# Mutating a nanobody against All7355

The target is the All7355 protein from Nostocales.

Target sequence: MTDWNQKQERFLQYNIPTRLGHLATNLARIKSFCDDVTPQDVVASLLKESLYFIEWTVPNMVQTDVDQAAQIVELGRALTRWLFNWEKIRSDSTALTQVQTEVSLWSQRVLDMSGLLSESTALA

Starting nanobody, numbered sequentially along the chain: QLQLVESGGGLVQAGGSMRLSCAASRNIDLDDMGWHRQAPGKQRELVAKIMSDYISYADSVKGRFTISRDNTKNTVYLQMNSLKVEDTAVYYCAAENLIRGRTYWGQGTQVTVSS

Structure prediction before any mutation:
């Protein structure tokens, strides 16, 4: 069904700012789906995909910015914990709200690391 | 910003097929893309949405319409089969950018289905 090799090949063609943009977008999608009644698989799928984006990006980041790479690894640990516990989290409104808050903050942090909004502002 | 231009609309007989295209002025890899429609005197309604690997359709078009995207061409398509008179509407392409918190709309393309 999902061809992860094909997804990886396409993803690796992006530069690091764009890869981080994709990661930030997935984090924003996760936040949005926490608010809605959605199929249970959607958030878990986004968590899994985001972990792949991290796996495929961190090696390149270590070569240019070790501090940012370390933050993305920290994010990966959080996403892993959420994925393993997702069934429990989604049935606990306090836990779900906490994840929603954390993922929103991470989305903004990753977006800031990417520099994409700064590029947009400069071009505008 | 992002400009969206729809094309492919026109007049078609009921039971026929039509393909709409939506060309984007920039890369849309980070956008969630969708098609909406507005019939005369009605509110605009979502027809189809594609985000990453997730696709959803309005119940009224399931099985007849197919949304797809080609990010290498910055283009989104809506294949419409088995058209009915009630599909008559102006069809709008939409791009939702979650990290910027903005939705961009095209100017619309008229689809008219005659009996």
């Amino acid at each position: 069904m999902t061809d992860w090799n094909q997804k990886q090949e396409r993803f690796l063609q992006y530069n690091i700012p764009t890869r981080l943009g994709h990661l930030a977008t997935n984090l924003a999608r996760i936040k949005s789906f926490c608010d809605d009644v959605t199929p249970q698989d959607v958030v878990a799928s986004l968590l899994k995909e985001s972990l792949y984006f991290i796996e495929w990006t961190v090696p390149n980041m270590v070569q240019t910015d070790v501090d940012q790479a370390a933050q993305i690894v920290e994010l990966g640990r959080a996403l892993t914990r959420w994925l393993f516990n997702w069934e429990k989290i989604r049935s606990d409104s306090t836990a779900l709200t906490q994840v929603q808050t954390e993922v929103s903050l991470w989305s903004q942090r990753v977006l800031d690391m990417s520099g994409l909004l700064s590029e947009s502002t400069a071009l505008a | 910003q992002l400009q969206l231009v729809e094309s492919g609309g026109g007049l078609v007989q009921a039971g026929g097929s039509m393909r709409l295209s939506c060309a984007a002025s920039r890369n849309i890899d980070l956008d969630d893309m969708g098609w909406h429609r507005q019939a005369p005197g009605k509110q605009r309604e979502l027809v189809a949405k594609i985000m990453s690997d997730y696709i959803s359709y309005a119940d009224s078009v399931k099985g007849r319409f197919t949304i797809s995207r080609d990010n290498t061409k910055n283009t989104v398509y809506l294949q419409m089969n088995s058209l009915k008179v009630e599909d008559t509407a102006v069809y709008y392409c939409a791009a939702e950018n979650l990290i910027r918190g903005r939705t961009y709309w095209g100017q619309g393309t008229q689809v008219t289905v005659s009996s």

All structures and binding outcomes here come from computed models of the complex, not from measurements.

## Trial 1: leucine in place of Ile99

The binder's Ile99, in CDR3, rests against the target's Ala24, Thr25 and Leu111. Leucine comes out ahead in the prediction, and this variant becomes the parent sequence. It touches the same residues, so its different branching may simply fit this helical surface better.

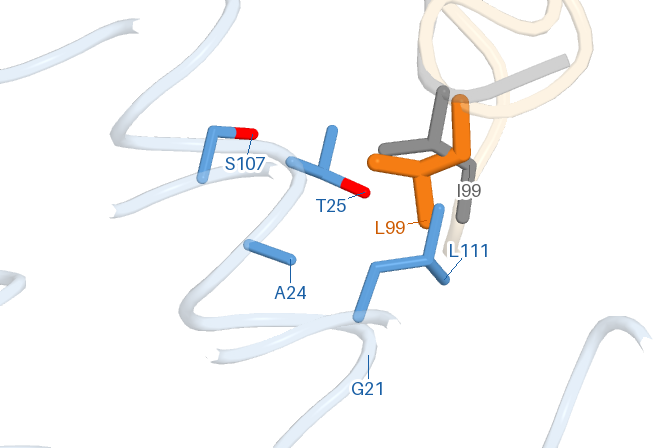
Leucine (orange) in place of Ile99 (gray), with the target's Ala24, Thr25 and Leu111 (blue). Throughout, dashed lines are the polar contacts of just the one model drawn; a bond that most other predictions lack is treated as absent in the text.

## Trial 2: lysine in place of Leu98

Next door, the binder's Leu98 lies on the target's Ala28 and Arg29. Lysine scores about level with the parent sequence and is not kept. Both contacts survive, probably because lysine's hydrocarbon stem can pack much as leucine does.

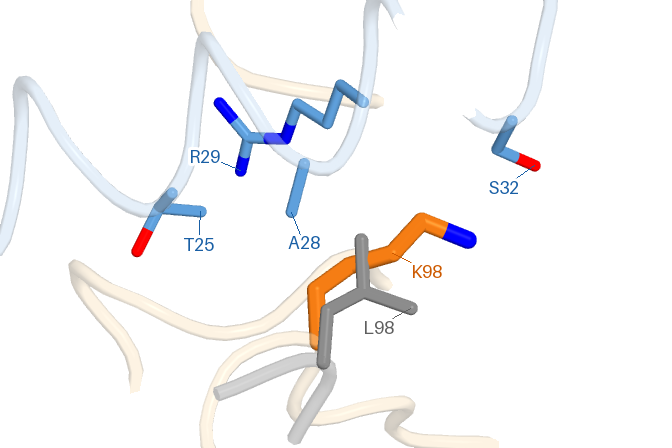
Lysine in place of Leu98, with the target's Ala28 and Arg29.

## Trial 3: tyrosine in place of Asp29

In CDR1, Asp29 forms a salt bridge with the target's Arg10 and a hydrogen bond with its Tyr14. Tyrosine brings a predicted loss and is dropped. It only grazes the target's His22, and the binder's Ser52 and Asn71 also lose contacts, suggesting that a bulky ring here unsettles the wider fit.

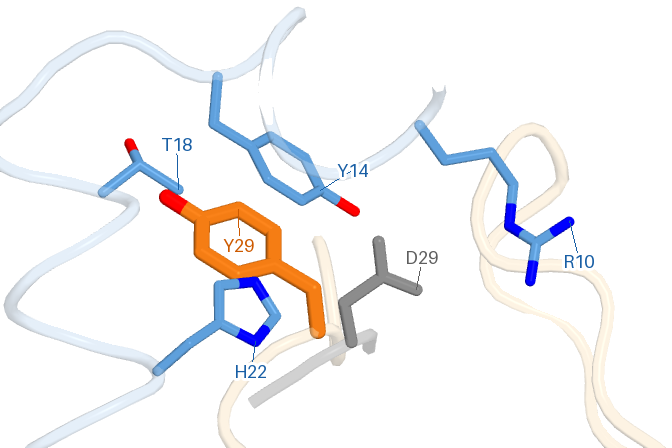
Tyrosine in place of Asp29, with the target's Arg10, Tyr14 and His22.

## Trial 4: leucine in place of Ser52, lysine in place of Tyr54

In CDR2, Ser52 hydrogen-bonds to the target's Glu49, while Tyr54 meets the target's Phe33, Pro39 and Val42. The pair scores far below the parent sequence, and no reliable binding arrangement emerges. Removing a hydroxyl or bringing charge to a nonpolar patch could each be responsible.

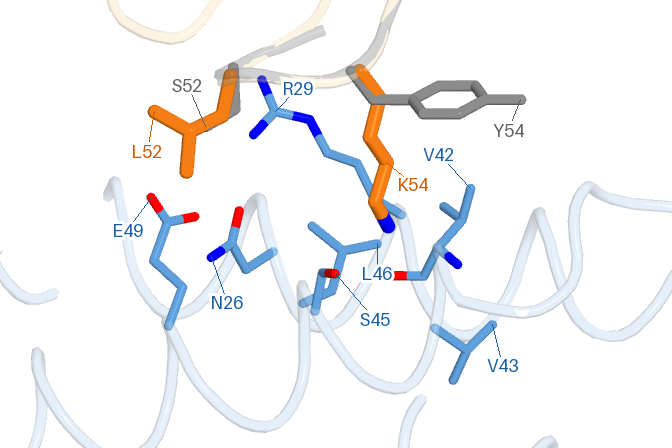
Leucine and lysine in place of Ser52 and Tyr54, overlaid on the parent's pose, with the target's Val42 and Glu49.

## Trial 5: phenylalanine in place of Leu30, lysine in place of Leu98

Leu30 in CDR1 touches the target's Gly21 and His22, and Leu98 in CDR3 touches its Ala28 and Arg29. The result is a predicted gain, and both mutations join the parent sequence. Each keeps its contacts, with phenylalanine adding the target's Thr18 and Leu116 and lysine adding its Ser32, though the binder's Asp29 loses its salt bridge. Since lysine alone changed little, the ring's broader packing probably explains the gain.

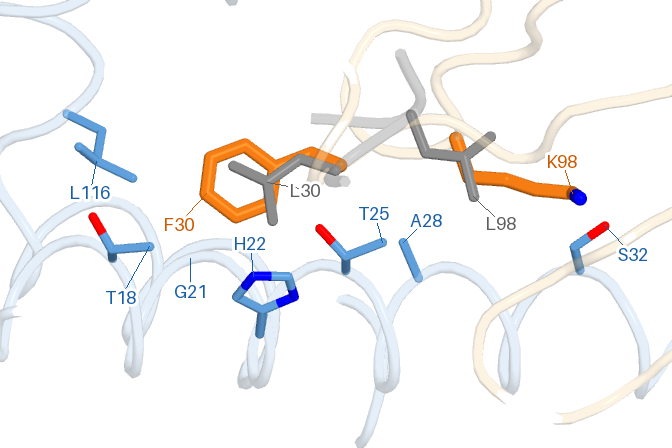
Phenylalanine and lysine in place of Leu30 and Leu98, with the target's Thr18, His22, Ser32 and Leu116.

## Trial 6: glutamate in place of Tyr54, phenylalanine in place of Leu99

The binder's Tyr54 now leans on the target's Val42, and Leu99 on the target's Ala24, Thr25 and Leu111. This variant comes out far behind in the prediction. Phenylalanine keeps those neighbors and adds the target's Ala28, but glutamate finds no lasting partner and the binder's Ser52 loses its hydrogen bonds. That points toward CDR2, although neither mutation is tested alone.

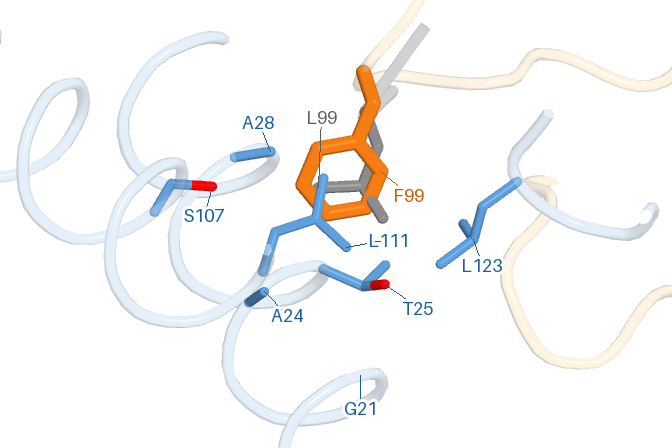
Phenylalanine in place of Leu99, with the target's Ala24, Thr25, Ala28 and Leu111.

## Trial 7: serine in place of Asp29, tryptophan in place of Leu99

The binder's Asp29 now sits against the target's His22, while Leu99 still meets the target's Ala24, Thr25 and Leu111. Together the mutations score below the parent sequence. Serine hardly reaches His22, and tryptophan trades Ala24 for the target's Gly21 while hydrogen-bonding to Thr25. Its ring may be too large for the site, new bond notwithstanding, though serine could also contribute.

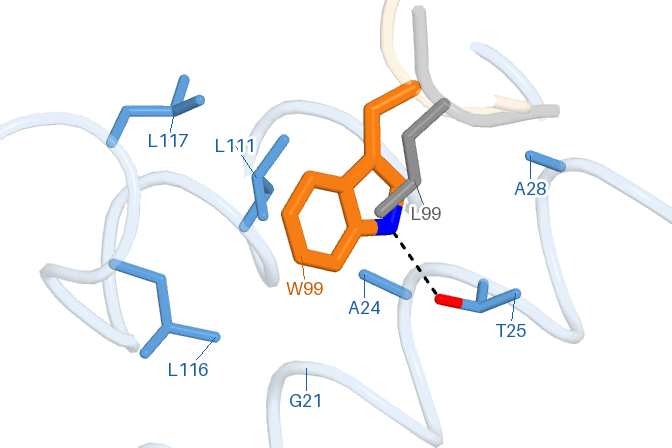
Tryptophan in place of Leu99, with the target's Gly21, Thr25 and Leu111.

## Trial 8: alanine in place of Asp29

This mutation trims the binder side chain lying against the target's His22. The prediction is essentially unchanged, so the parent sequence stays. Alanine only brushes His22, while the binder's Phe30 and Leu99 pick up the target's Ala122 and Leu123, respectively. The negative charge appears dispensable by now.

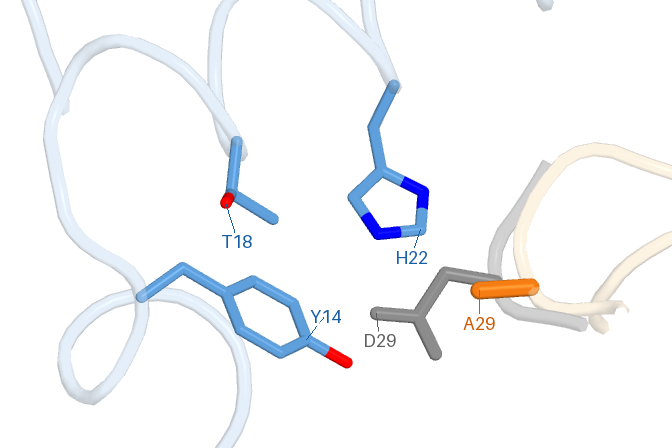
Alanine in place of Asp29, with the target's Tyr14, Thr18 and His22.

## Trial 9: glycine in place of Phe30, lysine in place of Asp53

The binder's Phe30 covers the target's Thr18, Gly21, His22 and Leu116. Asp53 in CDR2 forms a salt bridge with the target's Lys7, close to its negatively charged Glu49. The predicted loss is large, with no dependable pose. Glycine removes the ring and lysine could repel Lys7, so either might explain it.

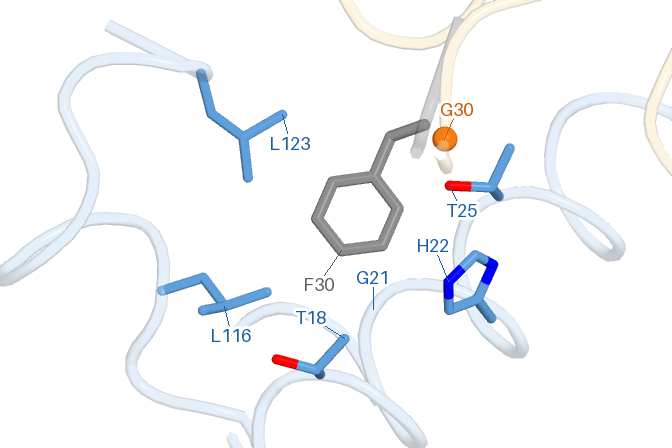
Glycine in place of Phe30, overlaid on the parent's pose, with the target's Gly21, His22 and Leu116.

## Trial 10: arginine in place of Asp31, phenylalanine in place of Arg102

Asp31 in CDR1 skims the target's Arg29, and Arg102 in CDR3 hydrogen-bonds to the backbone of the target's Ala124. The variant falls behind in the prediction. The new arginine takes over the bond to Ala124, while phenylalanine makes no consistent contact. These contacts do not clearly explain the loss.

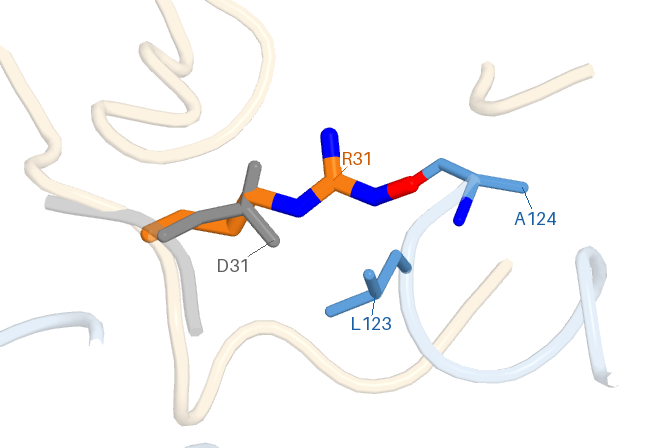
Arginine in place of Asp31, with the target's Leu123 and Ala124.

## Trial 11: alanine in place of Asp29, leucine in place of Arg100

The binder's Asp29 touches the target's His22. Arg100 in CDR3 lies against Leu123 in the target's tail and hydrogen-bonds to its backbone. The pair scores above the parent sequence, and both are carried forward.

Alanine again makes little contact. Leucine keeps the packing on Leu123 without the bond, and the binder's Arg26 and Phe30 now engage the target's Ala122. Alanine alone was neutral, so the likely source of the gain is leucine, a nonpolar partner for a nonpolar stretch of tail.

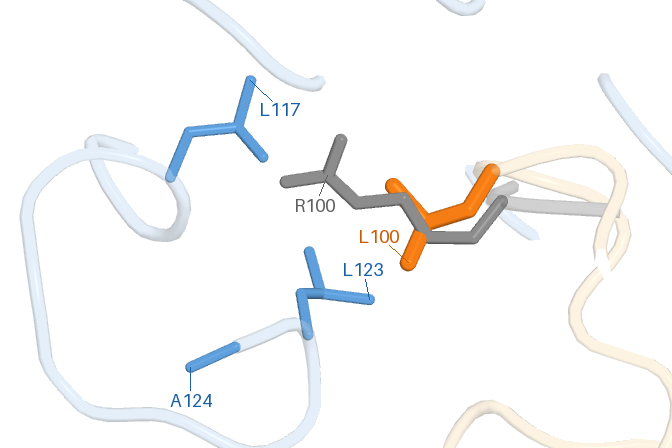
Leucine in place of Arg100, with the target's Leu117, Leu123 and Ala124.

## Trial 12: arginine in place of Tyr54, phenylalanine in place of Leu99

The binder's Tyr54 now just brushes the target's Val42, while Leu99 nestles among the target's Ala24, Thr25, Leu111 and Leu123. A large predicted loss follows, and the binder cannot be placed with confidence. Charge at position 54, crowding at 99, or both may be the cause.

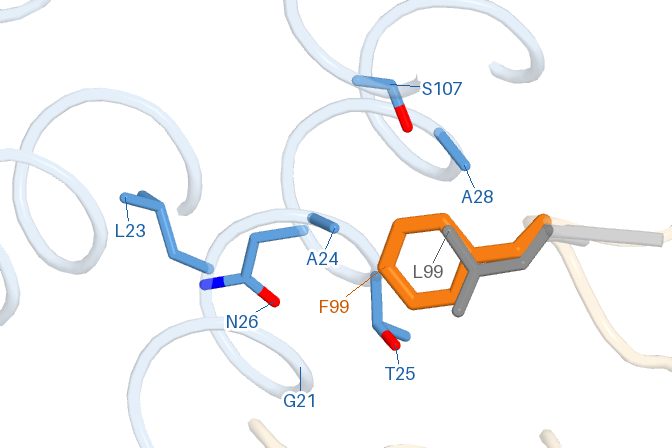
Phenylalanine in place of Leu99, overlaid on the parent's pose, with the target's Ala24, Thr25 and Ala28.

## Trial 13: asparagine in place of Asp32, glycine in place of Tyr54

Asp32 in CDR1 makes a salt bridge with the target's Arg29, and the binder's Tyr54 lightly touches the target's Val42. The variant scores far below the parent sequence and has no trustworthy pose. Losing the charge pair is a plausible cause, as is loosening CDR2 with glycine.

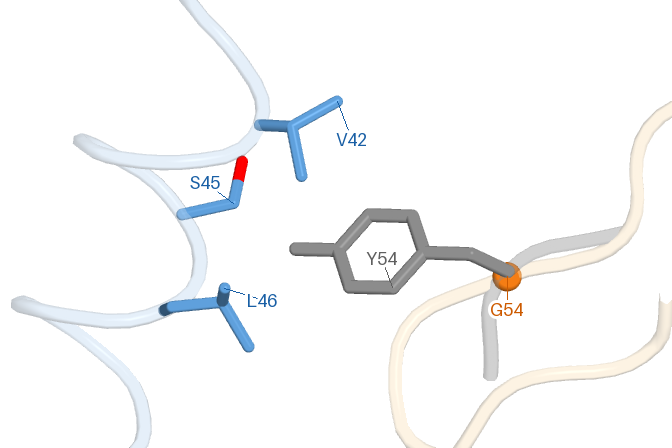
Glycine in place of Tyr54, overlaid on the parent's pose, with the target's Val42, Ser45 and Leu46.

## Trial 14: asparagine in place of Arg26, tryptophan in place of Tyr54

Arg26 in CDR1 rests on the target's Ala122 and hydrogen-bonds to its backbone, while the binder's Tyr54 grazes the target's Val42. The prediction is roughly a tie, and neither mutation is kept. Asparagine scarcely reaches the target's Ala124, but tryptophan settles onto Val42. Both changes may be tolerated, or their effects may cancel.

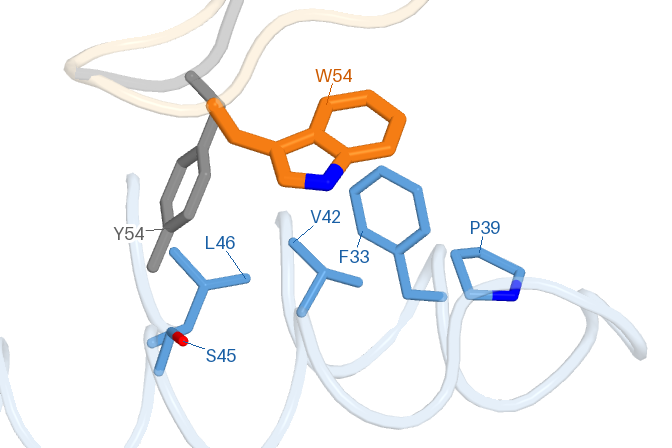
Tryptophan in place of Tyr54, with the target's Phe33, Pro39 and Val42.

## Trial 15: leucine in place of Phe30, lysine in place of Asp53

The binder's Phe30 spans the target's Gly21, His22, Leu116, Ala122 and Leu123, and the binder's Asp53 pairs with the target's Lys7. This combination comes out far behind in the prediction, without a convincing pose. Both trials with lysine at 53 end this way, which casts suspicion on the charge reversal, but both also remove the ring at 30.

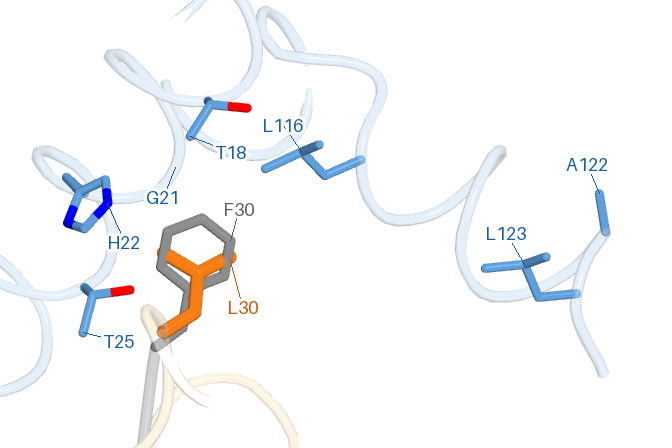
Leucine in place of Phe30, overlaid on the parent's pose, with the target's Gly21, His22 and Leu116.

## Trial 16: leucine in place of Phe30, arginine in place of Leu100

Both mutations restore starting residues. The binder's Phe30 links the target's Gly21 and His22 to its tail, where the binder's Leu100 meets Leu123. The outcome is a large predicted loss. Leucine retains only His22, arginine just reaches the target's Ser120, and the binder's Arg26 lets go of the target's Ala122. Phe30 and Leu100 seem to hold the tail between them.

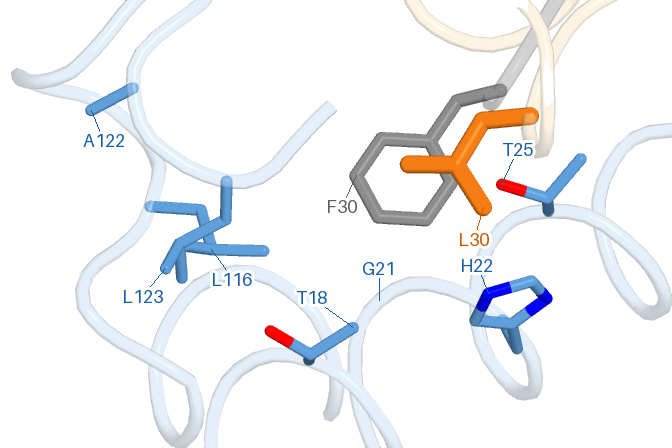
Leucine in place of Phe30, with the target's His22, Ala122 and Leu123.

## Trial 17: lysine in place of Arg26, valine in place of Ala29

The binder's Arg26 bonds to the backbone of the target's Ala122, and Ala29 makes glancing contact with the target's His22. The variant scores about even with the parent sequence, which is retained. The pose shifts: lysine has no stable partner, valine meets the target's Arg10, and the binder's Phe30 leaves the target's Gly21, Leu116 and Ala122 for its Lys7 and Arg10. The new contacts may offset those lost.

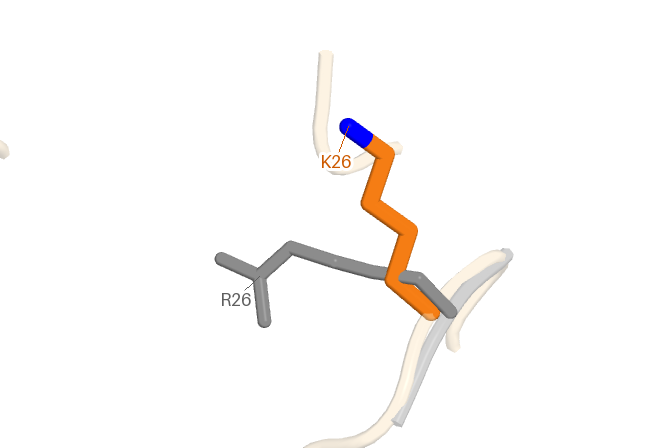
Lysine in place of Arg26, with the parent binder overlaid on the new pose.

## The final design

The best design comes from trial 11 and carries the new residues Ala29, Phe30, Lys98, Leu99 and Leu100. It scores far above the starting nanobody, with a confidently predicted interface.

Final sequence: QLQLVESGGGLVQAGGSMRLSCAASRNIAFDDMGWHRQAPGKQRELVAKIMSDYISYADSVKGRFTISRDNTKNTVYLQMNSLKVEDTAVYYCAAENKLLGRTYWGQGTQVTVSS

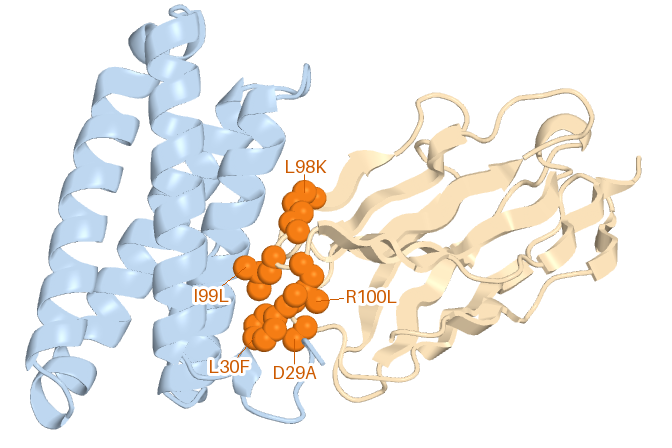
The final complex, with the target pale blue, the binder pale orange and side chains that differ from the start as orange spheres.

## What this target wants from a binder

The predictions favor nonpolar packing on the target's helix around Gly21 to Thr25 and on its tail. On the binder, that means phenylalanine at 30 and leucine at 99 and 100. Position 98 accepts leucine or lysine, and Met51, never varied, lies against the target's Arg29 and Phe33.

The favored designs also keep the binder's Asp32 and Asp53, paired with the target's Arg29 and Lys7, and an aromatic residue at 54. These positions change only alongside others, so their individual importance is less certain.

The predictions argue against tyrosine at binder position 29, where alanine suffices. With the same caution about paired mutations, they also disfavor smaller side chains at 30, aromatic rings at 99, lysine at 53, and charged residues or glycine at 54.